Interviewer: The target is an RHS repeat protein from Pseudomonadota: MDDKYSYDDYYLSYSGARLPLNMVNRLTAEDIHNRNTFFGVNRDEDGRIVLIHKRVYGAIELSHSYSYDAAGRLAGAEIIGADEDGRRLEFGSDGSIISDEEFEPDG

The starting nanobody, numbered sequentially, is: QVQLQESGGGLVQAGGSLRLSCAASGSVSRIDEMTWYRQAPGKQREWVATMNYIGRINYASSVEGRFTLSRDNAKNTVYLQMNSLKPEDTAVYYCNLQTIRGEYWGQGTQVTVSS

A model of the two together, with the target as the first chain:
């Protein structure tokens, strides 16, 4: 069976409030055929999360994208929700948030 | 509003090639996913290929190795390069874009592959 989505992994949910999101309750590609809601995840070559989509009835309702510095630490995040302005975060080497800006994803 | 315009369809002999384009215009937000579908007369719409925001691509098994997705972010345009075309590829091809704000469809472009 062909899988339309380009995700590396699928999850039912996430836990906690840290970034990158701590994805939990792993699903198979077959599992998502019977679900209205799931999270799709893409990873870079080192296994780090670079994209998360929350899918609800096929729509993307939440999008996270992440960037990492040369040492592999989280350096940036863009978070866009369906009903909210986007947030663009930058992180210092100690993991502190050094920038947190709202932006309009529609331009 | 986002508007999609497909182009590049036409009549081609089996074994030939075509390049379809899907150009997005208007207030284009970040495109999280773009998908080509096709529909032959009397058949259900069939998924062909999908590219997500970070450039990951997946193809239907019937076209893998023959079709290639790509995009030009500066032009908000997605391309489907179709090589080694077969009569079975004859269909109207539709572009679909998913954004956080909604889903958008083009009007379709006809591809006809003669034997």
């Amino acid at each position: 069976m062909d899988d339309k989505y380009s995700y590396d992994d699928y999850y039912l949910s996430y836990s906690g409030a840290r970034l990158p999101l701590n994805m939990v309750n792993r699903l198979t590609a077959e599992d998502i055929h019977n679900r209205n809601t799931f999270f799709g995840v893409n990873r870079d070559e080192d296994g780090r999360i670079v994209l998360i989509h929350k899918r609800v009835y096929g729509a993307i309702e939440l999008s996270h994208s992440y960037s990492y510095d040369a040492a592999g630490r989280l350096a940036g995040a863009e978070i866009i929700g369906a009903d909210e302005d986007g947030r663009r975060l930058e992180f210092g080497s100690d993991g502190s948030i050094i920038s947190d800006e709202e932006f309009e994803p529609d331009g | 509003q986002v508007q999609l315009q497909e182009s590049g369809g036409g009549l081609v002999q089996a074994g030939g090639s075509l390049r379809l384009s899907c150009a997005a215009s208007g207030s284009v937000s970040r495109i999280d996913e773009m998908t080509w579908y096709r529909q032959a007369p009397g058949k259900q719409r069939e998924w062909v290929a999908t590219m997500n925001y970070i450039g990951r691509i997946n193809y239907a098994s019937s076209v893998e190795g023959r079709f290639t997705l790509s995009r030009d972010n500066a032009k908000n345009t997605v391309y489907l390069q179709m090589n080694s075309l077969k009569p079975e590829d004859t269909a109207v091809y539709y572009c679909n874009l998913q954004t956080i704000r909604g889903e958008y469809w083009g009007q379709g472009t006809q591809v006809t592959v003669s034997s």

Designer: Every structure and binding effect discussed here is predicted, not measured.

Interviewer: Are histidine in place of Ile54 and leucine in place of Asn58, both in CDR2, expected to increase affinity?

Designer: No; a large decrease is expected. Ile54 rests against target Asn42 and Leu51, while Asn58 hydrogen-bonds to the backbone of target Asp3 and Tyr5, which leucine's side chain cannot do. The mutant has no reliable pose, so the cause is uncertain.

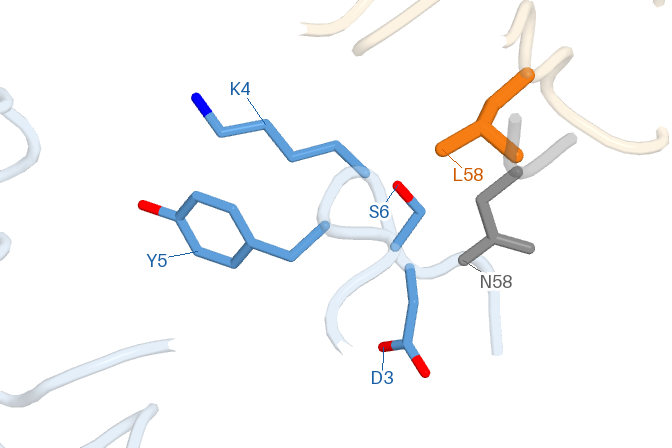
Leucine in place of Asn58 near target Asp3, Tyr5 and Ser6, with the old side chain gray, the new orange and the target blue. Throughout, dashed lines are the polar contacts of just the one model drawn; the text goes by what most predictions agree on, which may be fewer bonds.

Interviewer: Are aspartate in place of Arg30 in CDR1 and alanine in place of Ile57 in CDR2 a predicted improvement?

Designer: No, a big step backward, with no dependable pose. Ile57 only grazes the target, but Arg30 forms a salt bridge with target Glu78, which aspartate would probably repel.

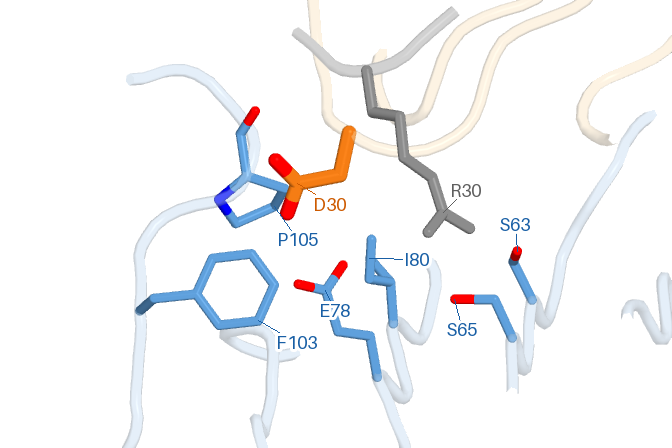
Aspartate in place of Arg30, overlaid on the parent pose near target Ser63, Glu78 and Ile80.

Interviewer: Is predicted binding lost with alanine in place of Tyr53 in CDR2 and valine in place of Ile100 in CDR3?

Designer: No, it's gained, and this becomes the parent sequence. Alanine still touches target Leu51, suggesting the ring is dispensable. Valine keeps target Ile80 and Gly81, leaving Ile60 but adding Ser63 and Ala82. Either mutation could be responsible.

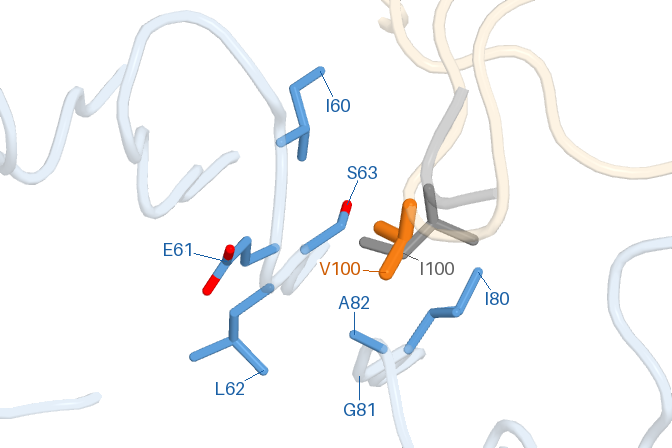
Valine in place of Ile100 among target Ile60, Ser63, Ile80 and Ala82.

Interviewer: Should methionine in place of Gln98 and phenylalanine in place of Val100, both in CDR3, raise affinity?

Designer: No; a decrease is expected. Methionine keeps target Ile60 and adds Ala59, but phenylalanine leaves the target's Glu61 to Ser63 stretch for Pro105. The ring may be too bulky for valine's niche.

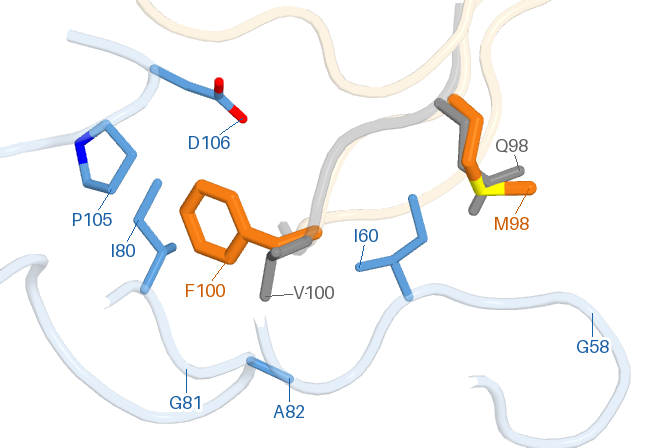
Methionine in place of Gln98 and phenylalanine in place of Val100 near target Ile60, Ile80 and Pro105.

Interviewer: Do tyrosine in place of Glu33 in CDR1 and phenylalanine in place of Ile54 improve on the parent sequence?

Designer: No, a major predicted setback. Tyrosine hydrogen-bonds to target Tyr7 and His53 but forfeits glutamate's salt bridges to target Lys4 and Arg55, and phenylalanine loses target Asn42. The new contacts apparently cannot compensate.

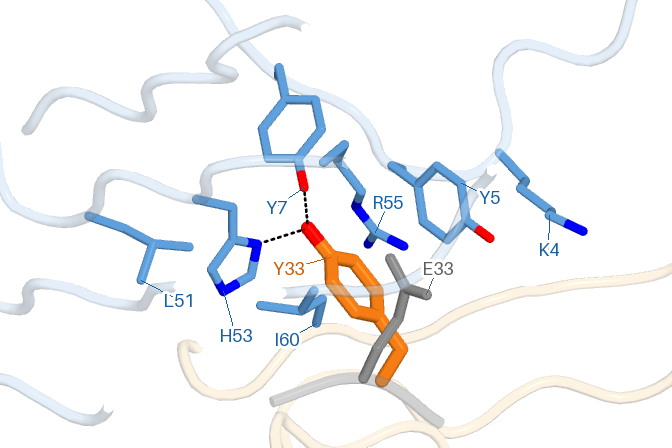
Tyrosine in place of Glu33 near target Lys4, Tyr7, His53 and Arg55.

Interviewer: Is binding lost with proline in place of Arg56 in CDR2 and leucine in place of Asn58?

Designer: Yes, predicted binding declines steeply, leaving no trustworthy pose. Arg56 pairs with target Asp8 and hydrogen-bonds to the backbone of target Arg43. Neither replacement has a polar side chain, and proline may also distort the loop.

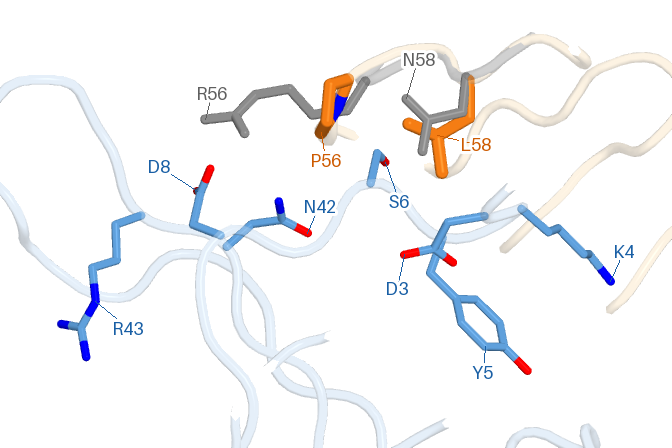
Proline in place of Arg56 and leucine in place of Asn58, overlaid on the parent pose near target Asp3, Asp8 and Arg43.

Interviewer: Are aspartate in place of Glu33 and leucine in place of Arg56 expected to increase affinity?

Designer: No; a large drop is expected. The shorter acid keeps target Arg55 but loses Lys4. Leucine rests on target Ser6, giving up Asp8 and Arg43. Both reach and charge may matter.

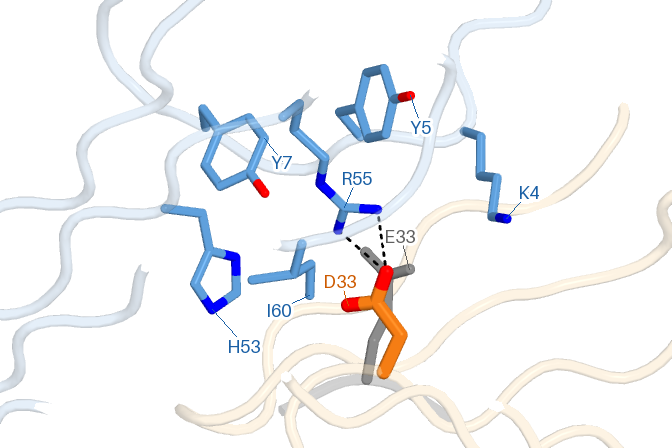
Aspartate in place of Glu33 near target Lys4 and Arg55.

Interviewer: Are alanine in place of Asn52 and threonine in place of Ala53, both in CDR2, a predicted improvement?

Designer: No, a long step backward. Alanine cannot make asparagine's hydrogen bonds to target Ser6 and Asn42, and threonine loses target Leu51 without finding another steady partner.

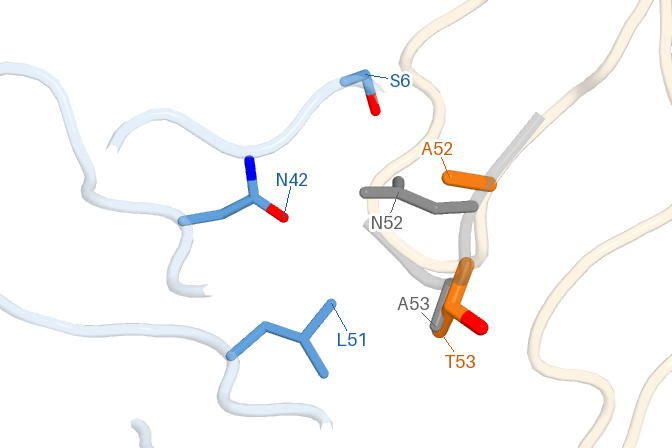
Alanine in place of Asn52 and threonine in place of Ala53 near target Ser6, Asn42 and Leu51.

Interviewer: Is binding lost with aspartate in place of Ala53 and lysine in place of Asn58?

Designer: Yes, predicted binding falls sharply, and the pose is uncertain. Aspartate would put a charge beside the target's hydrophobic Leu51, while lysine replaces a backbone-binding amide. This mutant cannot separate their effects.

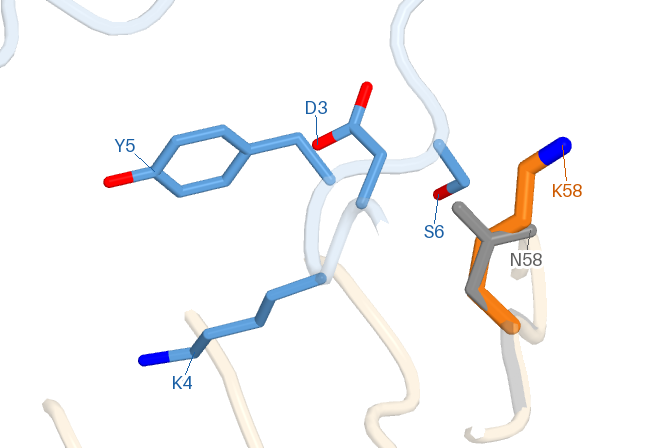
Lysine in place of Asn58, overlaid on the parent pose near target Asp3, Tyr5 and Ser6.

Interviewer: Should tyrosine in place of Glu33 and arginine in place of Asn58 increase affinity?

Designer: No; a decrease is expected. Arginine preserves the hydrogen bonds to the backbone of target Asp3 and Tyr5. Tyrosine lies against target Tyr5, Tyr7 and His53 but again sacrifices the salt bridges, making it the likelier cause.

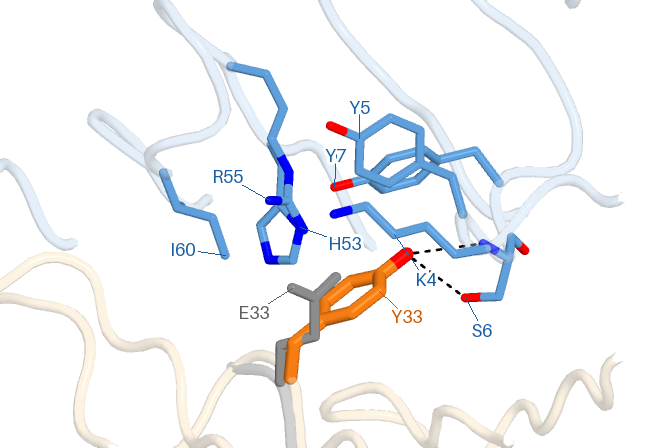
Tyrosine in place of Glu33 near target Tyr5, Ser6, Tyr7 and His53.

Interviewer: Are serine in place of Glu33 and glycine in place of Arg101 in CDR3 a predicted improvement?

Designer: No, they fare far worse, without a credible pose. Arg101 pairs with target Glu104 and hydrogen-bonds to the backbone of target Gly81 and Glu84. Removing charges that complement the target at both positions probably costs too much.

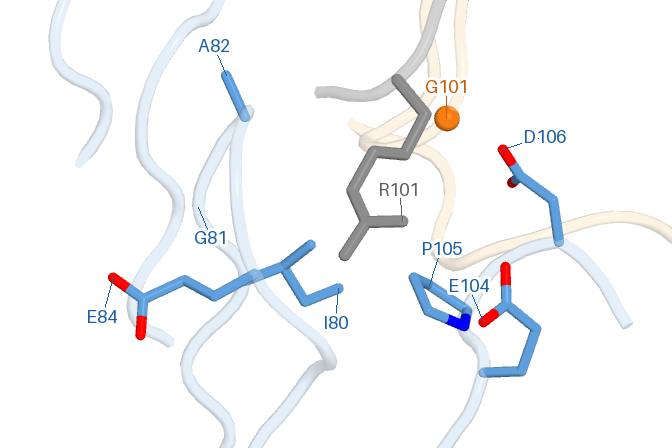
Glycine in place of Arg101, overlaid on the parent pose near target Gly81, Glu84 and Glu104.

Interviewer: Is binding lost with leucine in place of Asn58 and arginine in place of Val100?

Designer: Yes, predicted binding declines greatly. Leucine touches target Lys4 but loses the backbone hydrogen bonds. Arginine gains a salt bridge to target Asp106 yet, like phenylalanine, abandons target Glu61 to Ser63. Binder Asp32 also loses its hydrogen bonds to target His53 and Ser63.

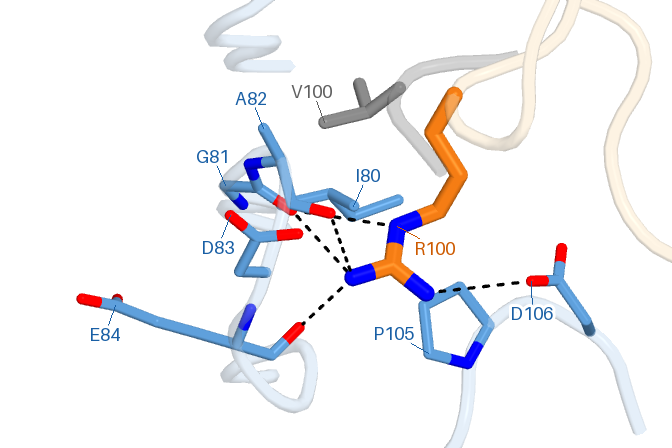
Arginine in place of Val100 near target Ile80, Glu84 and Asp106.

Interviewer: Are leucine in place of Asp32 in CDR1 and glutamine in place of Ala53 expected to increase affinity?

Designer: Yes, an increase is expected, making this the parent sequence. Leucine sits against target Ile60 and Ser63. Glutamine keeps target Leu51 and takes over aspartate's hydrogen bonds to target His53 and Ser63. The pair seems complementary, retaining those bonds while putting a hydrophobic group beside Ile60.

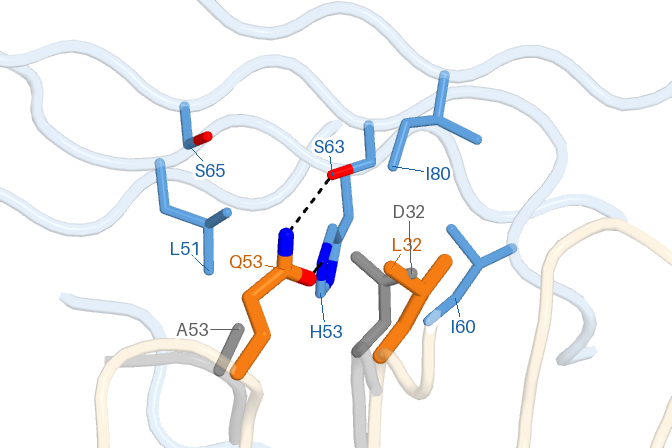
Leucine in place of Asp32 and glutamine in place of Ala53 near target Leu51, His53, Ile60 and Ser63.

Interviewer: Are isoleucine in place of Glu33 and leucine in place of Arg56 a predicted improvement?

Designer: No, a severe step backward, and no pose is convincing. Hydrocarbon side chains cannot replace the salt bridges to target Lys4, Arg55 and Asp8, which may explain it.

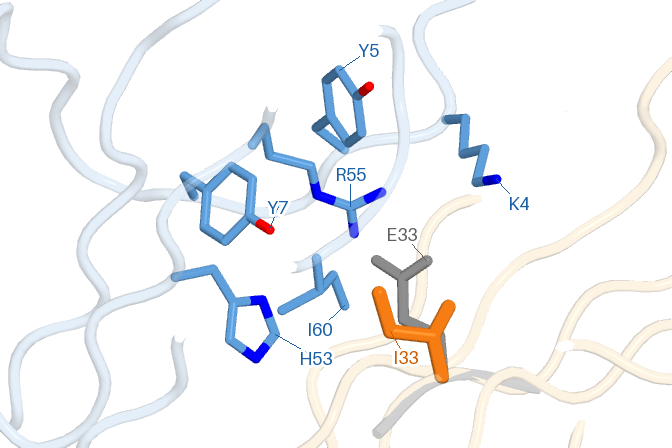
Isoleucine in place of Glu33, overlaid on the parent pose near target Lys4, Arg55 and Ile60.

Interviewer: Is binding lost with tyrosine in place of Arg30 and aspartate in place of Asn58?

Designer: Yes, predicted binding declines. Tyrosine lies against target Ile80, Phe103 and Pro105 and removes a like charge near target Arg88, but surrenders the Glu78 salt bridge. Aspartate bonds to target Ser6 instead of the Asp3 and Tyr5 backbone, plausibly because it lacks asparagine's hydrogen-bond donor.

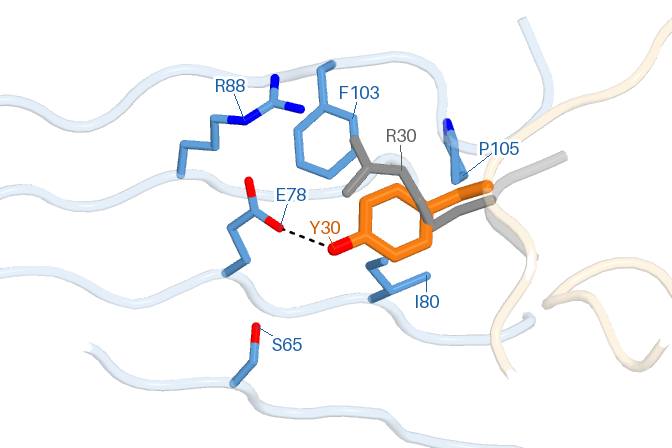
Tyrosine in place of Arg30 near target Glu78, Ile80, Arg88 and Phe103.

Interviewer: Should isoleucine in place of Val28 in CDR1 and lysine in place of Asn58 increase affinity?

Designer: Yes, an increase is expected, and both are kept. Isoleucine, like valine, merely brushes the target's tail. Lysine retains the backbone hydrogen bonds and adds a salt bridge to target Asp3, making it the likelier contributor. That suggests its earlier setback came from aspartate at binder position 53.

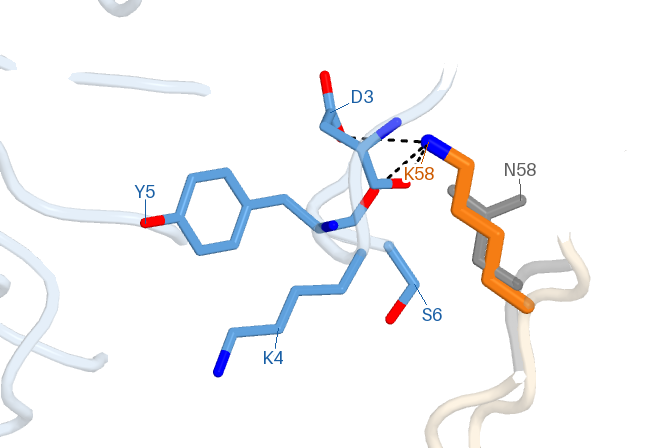
Lysine in place of Asn58 near target Asp3, Tyr5 and Ser6.

Interviewer: Which design is best overall?

Designer: That last mutant, predicted to bind far better than the start, with a confidently modelled interface. It carries Ile28, Leu32, Gln53, Lys58 and Val100: QVQLQESGGGLVQAGGSLRLSCAASGSISRILEMTWYRQAPGKQREWVATMNQIGRIKYASSVEGRFTLSRDNAKNTVYLQMNSLKPEDTAVYYCNLQTVRGEYWGQGTQVTVSS

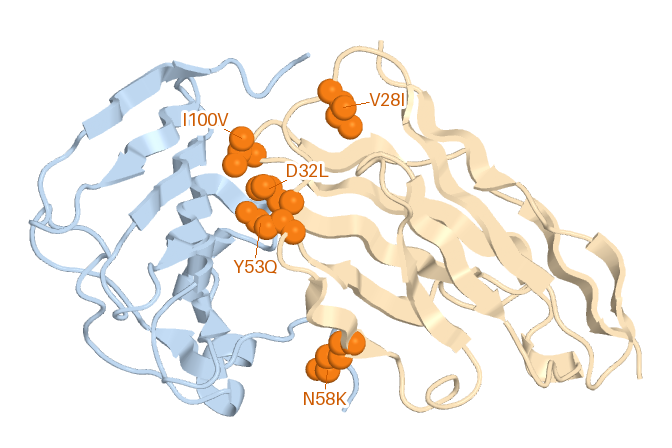
The final complex, with the target pale blue, the binder pale orange and mutated side chains as orange spheres.

Interviewer: What does this target want from a binder?

Designer: Mutations came in pairs, so individual roles are inferred. The predictions favor matched charges: binder Arg30 for target Glu78, Glu33 for Lys4 and Arg55, Arg56 for Asp8, and Arg101 for the acidic tail. Binder position 58 suits a hydrogen-bond donor, with lysine also pairing with target Asp3.

They also favor polar amides at binder positions 52 and 53, reaching target Asn42, His53 and Ser63, and modest hydrophobic side chains at 32, 54 and 100, against target Ile60, Leu51 and Ile80. They disfavor removing the matched charges, shortening Glu33, bulk at 100, aspartate at 53, and leucine or aspartate at 58.